The starting design is a 119-residue nanobody that finds no well-defined place to sit on its target, eukaryotic Sm protein F. Every structure and every effect on binding described here is computed, not measured.

Target sequence: MNRIVNNNQPINPKPFLNSLLGKKVIVKLKWGNRFSGTLISTDDWMNLHLIKTEELIGFDHGEKIGELMIRYNNVMWISKC

Starting nanobody: DVQLVESGGGLVQAGGSLRLSCAASGFTISSSNMYWGRQAPGKGREWVSGIYAEGGALSYAKSVKGRFTISRDNAKNTLYLQMNNLKPEDTALYYCARRESGRSPKSYWGQGTQVTVSS

The two are predicted to dock like this:
């Protein structure tokens, strides 16, 4: 499994998120924004902490934004690169 | 029409604090991707901090992490940047911006507010 979708299914996402620690991921928010970055931690509330983050915009290279904190409830999906 | 008006800049000594405000009109900031940028004399624009629609994400440049805090007050339709422990290298014109999403996104930005940090 290289992606988990936050869609109210009875799948506990925590084991998959833990498998992504230290790895480069792509995260899509429910509002369409996409980010790539290294997932360095999650907490018990599944807040995601990314570093070396770029916002992916269209087909162009991403805009460098650095450190990003994302609340899981706003995530549409998260994928391993 | 979209308007962004920054305020709160000024002259401050190193180690001091400032709070910048960005009053927005013509759109709702809670449903928008908003950020602060800055431009020092003779340099290009630098991303400082962003806050994404519905509070879904927050970002900070490495150089300001731990010192600057982005926030917004949806009732006042206003974006803020709390700047603590200011350094001379933080001297710049600070502007807020709205980024439209899509394949060819556009940014709207204000005229900016000057921050000057003396040593």
């Amino acid at each position: 499994m290289n992606r988990i979708v936050n869609n109210n299914q009875p799948i506990n996402p925590k084991p998959f998120l833990n498998s992504l620690l230290g790895k480069k991921v792509i995260v899509k928010l429910k509002w369409g924004n996409r980010f790539s970055g290294t997932l360095i931690s999650t907490d018990d509330w599944m807040n995601l902490h990314l570093i070396k983050t770029e916002e992916l915009i269209g087909f162009d290279h991403g805009e460098k934004i650095g450190e990003l904190m994302i609340r899981y409830n706003n995530v549409m999906w998260i994928s391993k690169c | 029409d979209v308007q962004l008006v920054e305020s709160g800049g000024g002259l401050v000594q190193a180690g001091g604090s400032l709070r910048l405000s960005c009053a927005a009109s013509g759109f709702t900031i809670s449903s928008s991707n908003m950020y602060w940028g800055r431009q020092a004399p003779g340099k290009g624009r630098e991303w400082v901090s962003g806050i994404y629609a519905e509070g879904g994400a927050l970002s900070y440049a490495k150089s300001v992490k731990g010192r600057f805090t982005i926030s917004r007050d949806n009732a006042k339709n206003t974006l803020y940047l709390q700047m603590n422990n200011l350094k001379p290298e933080d001297t710049a014109l600070y502007y807020c911006a709205r980024r439209e999403s899509g394949r060819s996104p556009k940014s709207y930005w204000g005229q900016g507010t000057q921050v000057t940090v003396s040593s």

Residues are numbered sequentially along each chain, not by an antibody scheme. Each candidate is made from and compared with the reference, the best design so far.

Q: Is predicted binding preserved, improved, or reduced following G55S in CDR2 and P105A in CDR3?

A: Reduced. Replacing glycine restricts a loop's backbone, while replacing proline loosens it. Neither design sits reliably on the target, however, so contacts cannot explain the drop. The start remains the reference.

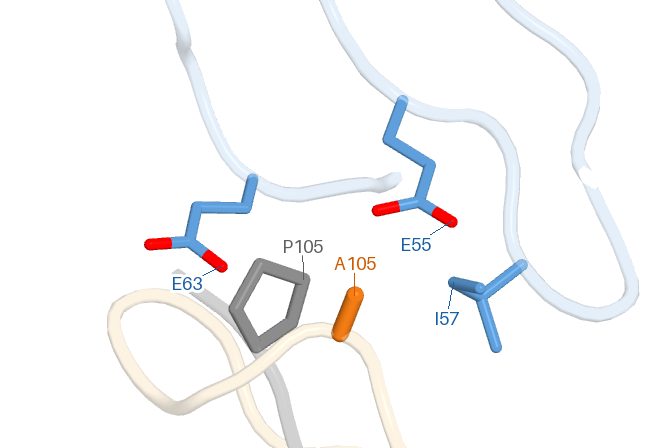
P105A near target E55, I57 and E63, with the old binder laid onto the new pose (old side chain gray, new orange, target blue). Each close-up shows one of several predicted models, with close polar atoms joined by dashes; some don't hold up in repeat predictions, and the text doesn't count them.

Q: If built, would the candidate with S30R in CDR1 and R99Y in CDR3 beat the reference at binding?

A: Most likely, yes, by prediction. The nanobody now settles into place, with Y99 lying against target E55 and hydrogen bonding to it. R30 has no consistent partner on the target. Both changes carry forward, though this comparison cannot separate them.

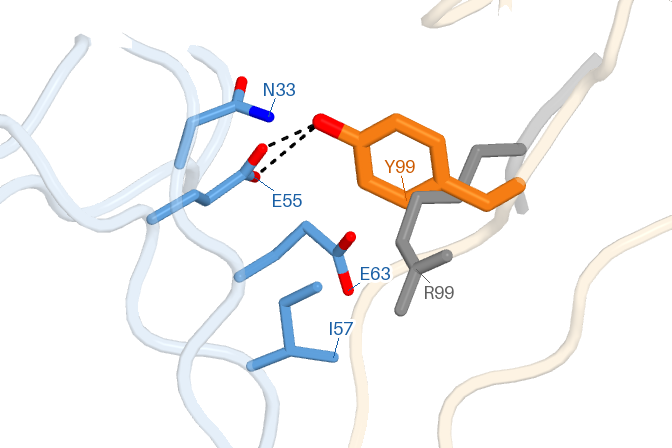
R99Y near target N33, E55, I57 and E63.

Q: What does the reversal Y99R do to binding?

A: It strengthens predicted binding, giving a new reference. Where tyrosine hydrogen bonds to target E55, arginine forms salt bridges with target E55 and E63, so a positive charge seems to suit this acidic patch. The design now differs from the start only by S30R, which makes that change beneficial in itself, although no contact shows why.

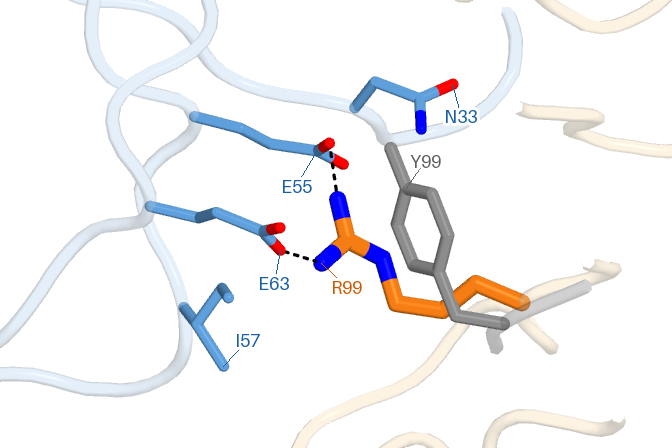
Y99R near target N33, E55, I57 and E63.

Q: Does the candidate with L58V in CDR2 and R99I bind less well than the reference?

A: Yes, far less well, as modelled. In the reference, L58 hydrogen bonds backbone to backbone with target M69, and R99 pairs with the target's glutamates. The candidate has no dependable placement. Losing the charge is a plausible cause, but valine may contribute.

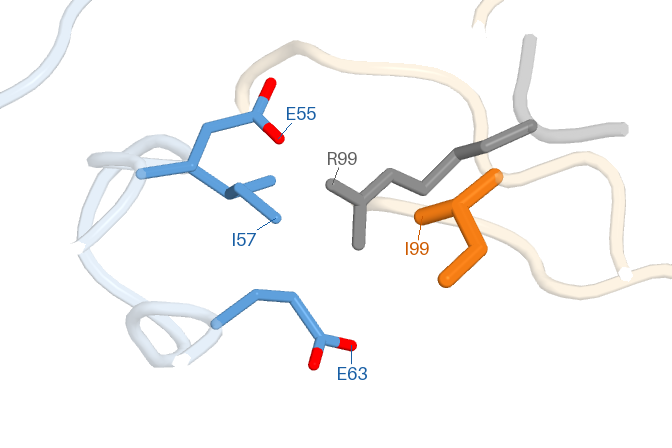
R99I near target E55, I57 and E63.

Q: Is predicted binding preserved, improved, or reduced following Y35L in CDR1 and G56L in CDR2?

A: Greatly reduced, and the nanobody loses its footing. Its Y35 has no lasting target contact, but G56 makes a main-chain hydrogen bond with target R71. Leucine may disfavor a backbone shape that glycine adopts easily, though either change could be responsible.

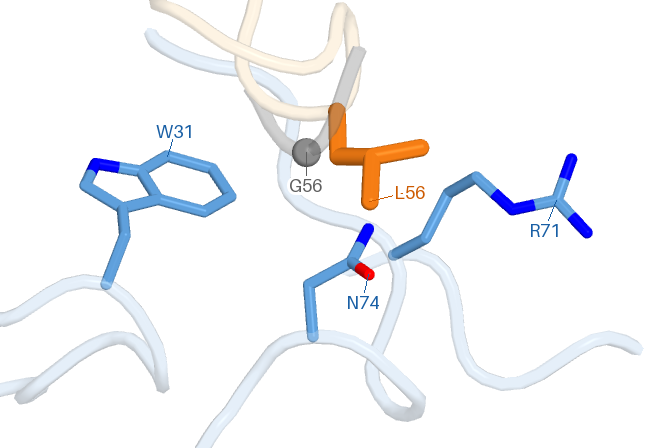
G56L near target W31, R71 and N74.

Q: Would a candidate with Y52N and L58T, both in CDR2, beat the reference?

A: Probably not; it is predicted to fall far short. The reference's Y52 rests against target F35 and E55 and hydrogen bonds to the latter. Asparagine lacks that ring and reach, while threonine may disturb the pairing of position 58 with target M69. No clear binding mode remains.

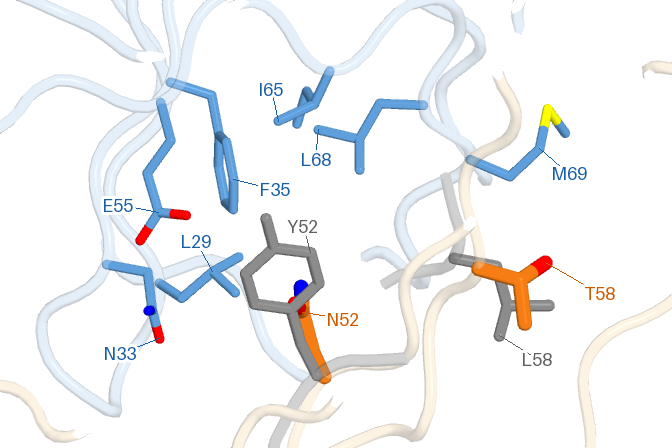
Y52N and L58T laid onto the reference's pose, near target F35, E55 and M69.

Q: What do the CDR2 changes E54G and L58T do to binding?

A: They weaken predicted binding sharply, leaving the placement uncertain. Glycine removes the side chain that leans on target W31, and threonine again replaces the leucine opposite target M69. L58T is common to this candidate and the previous one, but neither isolates it.

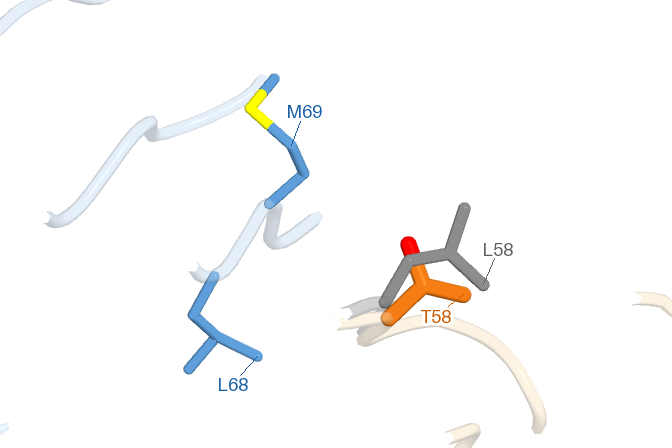
L58T near target L68 and M69.

Q: Does the candidate with Y35R and G55D bind less well than the reference?

A: Yes, it is expected to bind much less well. In the reference, Y35 does not steadily engage the target and G55 only grazes target R71. Aspartate might seem a good partner for that arginine, yet no settled complex emerges. These sparse contacts do not explain the loss.

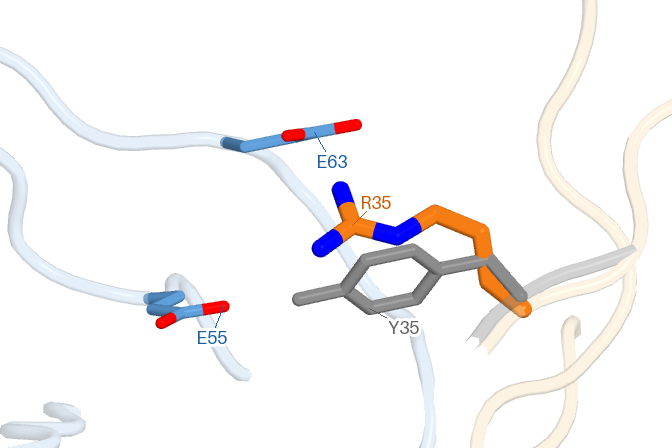
Y35R laid onto the reference's pose, near target E55 and E63.

Q: Is predicted binding preserved, improved, or reduced following N33Y in CDR1 and L58I?

A: Greatly reduced, with no convincing placement. The reference's N33 just brushes the target's own N33, so a bulky ring may not fit there. The change at L58, across from target M69, clouds that reading.

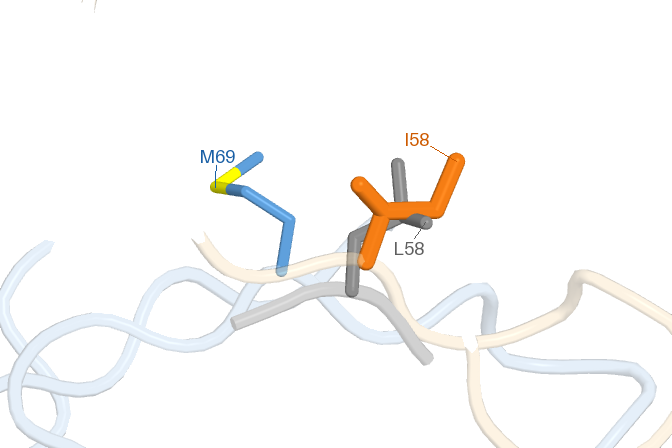
L58I beside target M69.

Q: Would L58I alone beat the reference?

A: Probably not; they are predicted to be about even, and the reference stays. Isoleucine keeps the backbone hydrogen bond with target M69. Binder A53 and S59 gain packing against target W31 and L68 respectively, without evident benefit. This points to N33Y as the likely problem in the previous candidate.

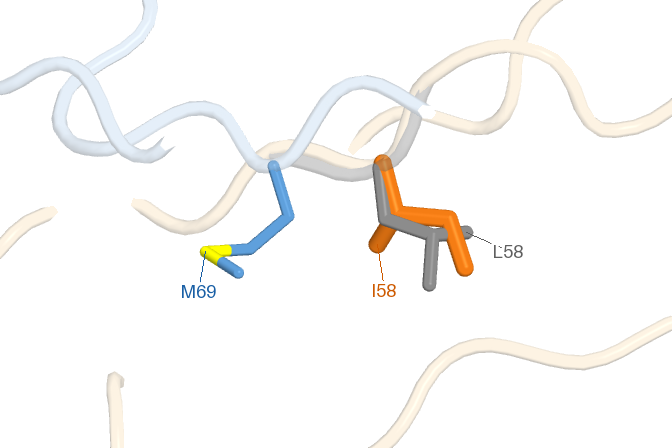
L58I beside target M69.

Q: What does Y52L do to binding?

A: It severely weakens predicted binding, and the nanobody no longer docks reliably. Leucine is hydrophobic but offers neither an aromatic ring to target F35 nor a hydroxyl to target E55. Hydrophobicity alone appears insufficient here.

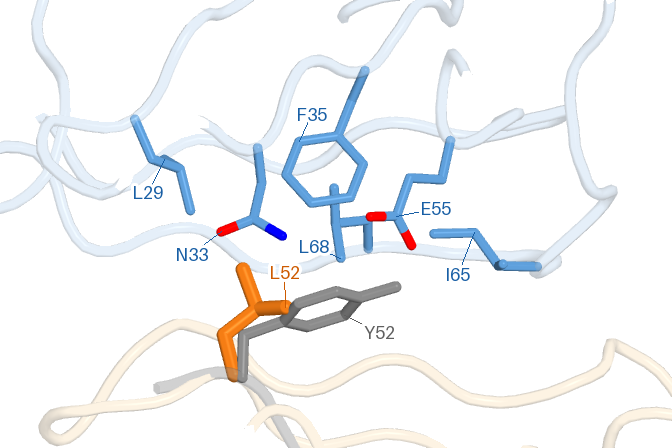
Y52L laid onto the reference's pose, near target N33, F35 and E55.

Q: Does the Y52D candidate bind less well than the reference?

A: Yes, far less well by prediction, again without a defined placement. Aspartate gives up the ring against target F35 and would bring a negative charge near target E55. Since leucine and aspartate both fare badly, the loss of tyrosine is the simplest shared explanation.

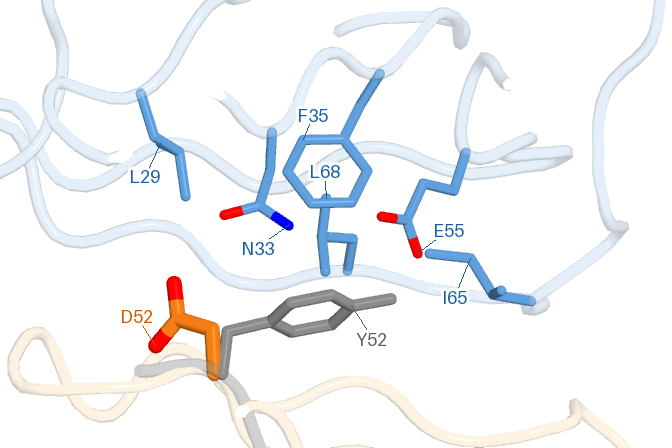
Y52D laid onto the reference's pose, near target N33, F35 and E55.

Q: Is predicted binding preserved, improved, or reduced following R103S in CDR3?

A: Preserved. Arginine and serine alike only skim target I57 and G58, suggesting that length and charge matter little at this position. The reference keeps R103.

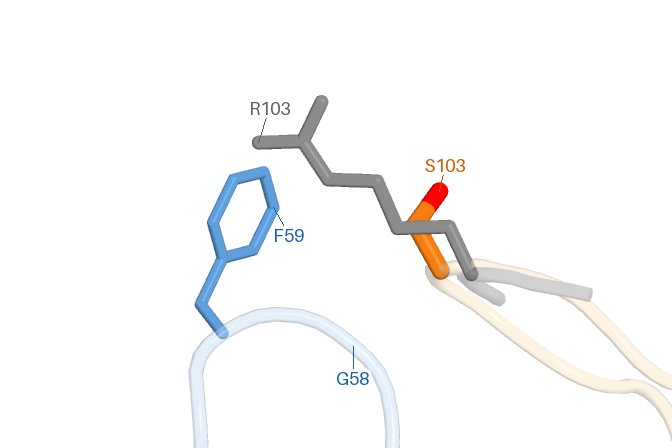
R103S near target G58 and F59.

Q: If built, would the candidate with L58V and R99L beat the reference?

A: Probably not; it is computed to fall far short, with no stable seat on the target. Like isoleucine, leucine at 99 cannot form salt bridges with target E55 and E63. Both candidates also carry L58V opposite target M69, however, so the blame cannot be assigned to position 99 alone.

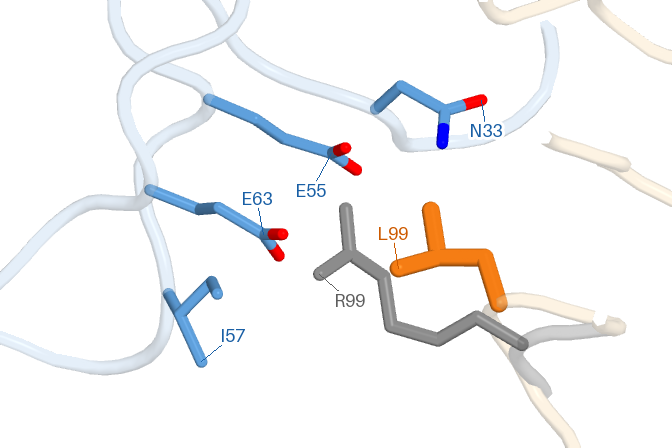
R99L laid onto the reference's pose, near target E55, I57 and E63.

Q: What do N33T in CDR1 and G102P in CDR3 do to binding?

A: They strengthen predicted binding greatly, and both enter the reference. T33 hydrogen bonds to target N33, which asparagine only brushes. P102 nestles against target G32 and N33, where glycine has no regular contact, and may also stiffen the loop. Elsewhere, binder A53 gains packing against target W31, while P105 loses its packing against target I57. The gain belongs to the pair of changes.

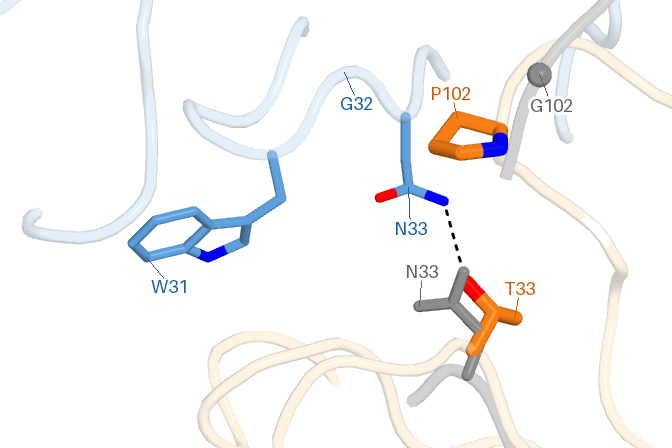
N33T and G102P near target W31, G32 and N33.

Q: Does the candidate with Y52L and A57S in CDR2 bind less well than this reference?

A: Yes, far less well in the model, and its position becomes uncertain. The reference's Y52 lies against target N33, F35 and E55, and its A57 against target L68 and I70. Serine's hydroxyl may suit those nonpolar neighbors poorly, but Y52L, already damaging alone, could account for the drop.

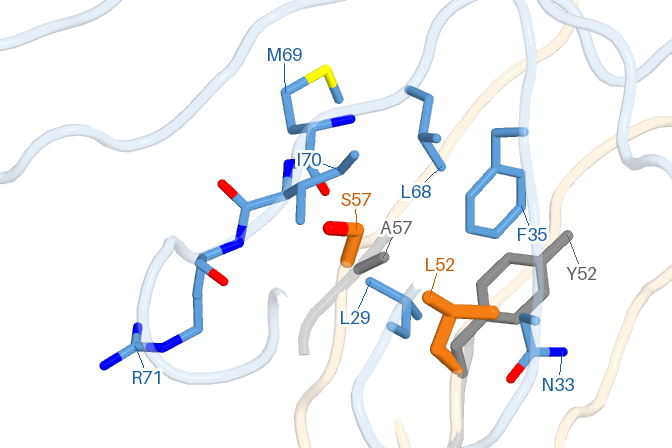
Y52L and A57S laid onto the reference's pose, near target F35, L68 and I70.

Q: Is predicted binding preserved, improved, or reduced following G55D and L58M?

A: Greatly reduced, with no clear docking. In the reference, G55 lightly touches target R71 and L58 pairs with the backbone of target M69. Methionine could in principle keep that bond. Every candidate replacing G55 loses ground, hinting that the turn needs glycine, but each carries another change too.

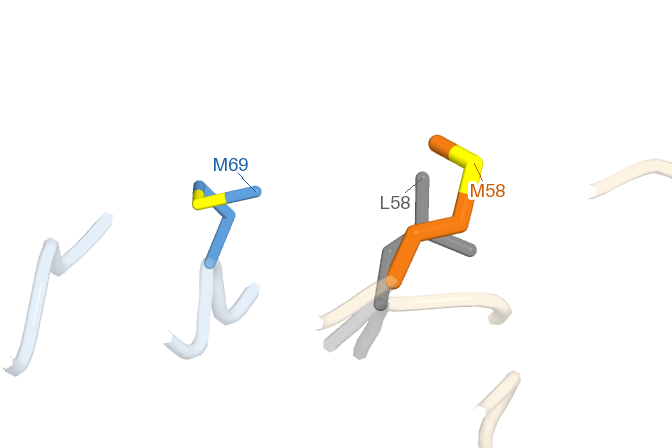
L58M laid onto the reference's pose, beside target M69.

The best design overall carries S30R, N33T and G102P. It has a well-defined modelled interface and is predicted to bind far better than the start.

Final sequence: DVQLVESGGGLVQAGGSLRLSCAASGFTIRSSTMYWGRQAPGKGREWVSGIYAEGGALSYAKSVKGRFTISRDNAKNTLYLQMNNLKPEDTALYYCARRESPRSPKSYWGQGTQVTVSS

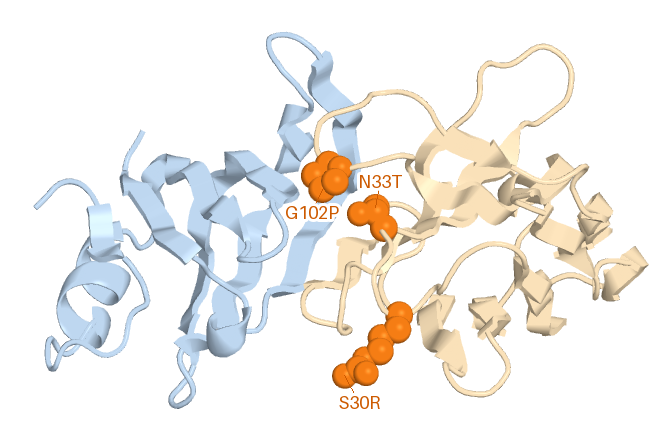
The final complex, with the target pale blue, the binder pale orange and side chains that differ from the start as orange spheres.

The predictions favor a binder that runs alongside the target's strand, with G56, L58 and Y60 bonding backbone to backbone with target R71, M69 and E67 respectively. Leucine or isoleucine serves at 58. Nearby, binder A53 and E54 rest on target W31, and A57 meets target L68 and I70. The framework joins in, with W47 against target E63 and I65, and K65 forming a salt bridge with target E67.

Among the binder's side chains, the predictions favor tyrosine at 52 for its ring and hydroxyl, and positively charged arginine at 99, finally paired with target E63. They also favor small, polar threonine at 33 together with proline at 102, and arginine at 30 for reasons the contacts leave open. Position 103 tolerates serine. They argue against leucine or aspartate at 52 and probably a bulky ring at 33. Less certainly, since the evidence comes from paired changes, they discourage aliphatic residues at 99 and replacing Y35, G55 or G56.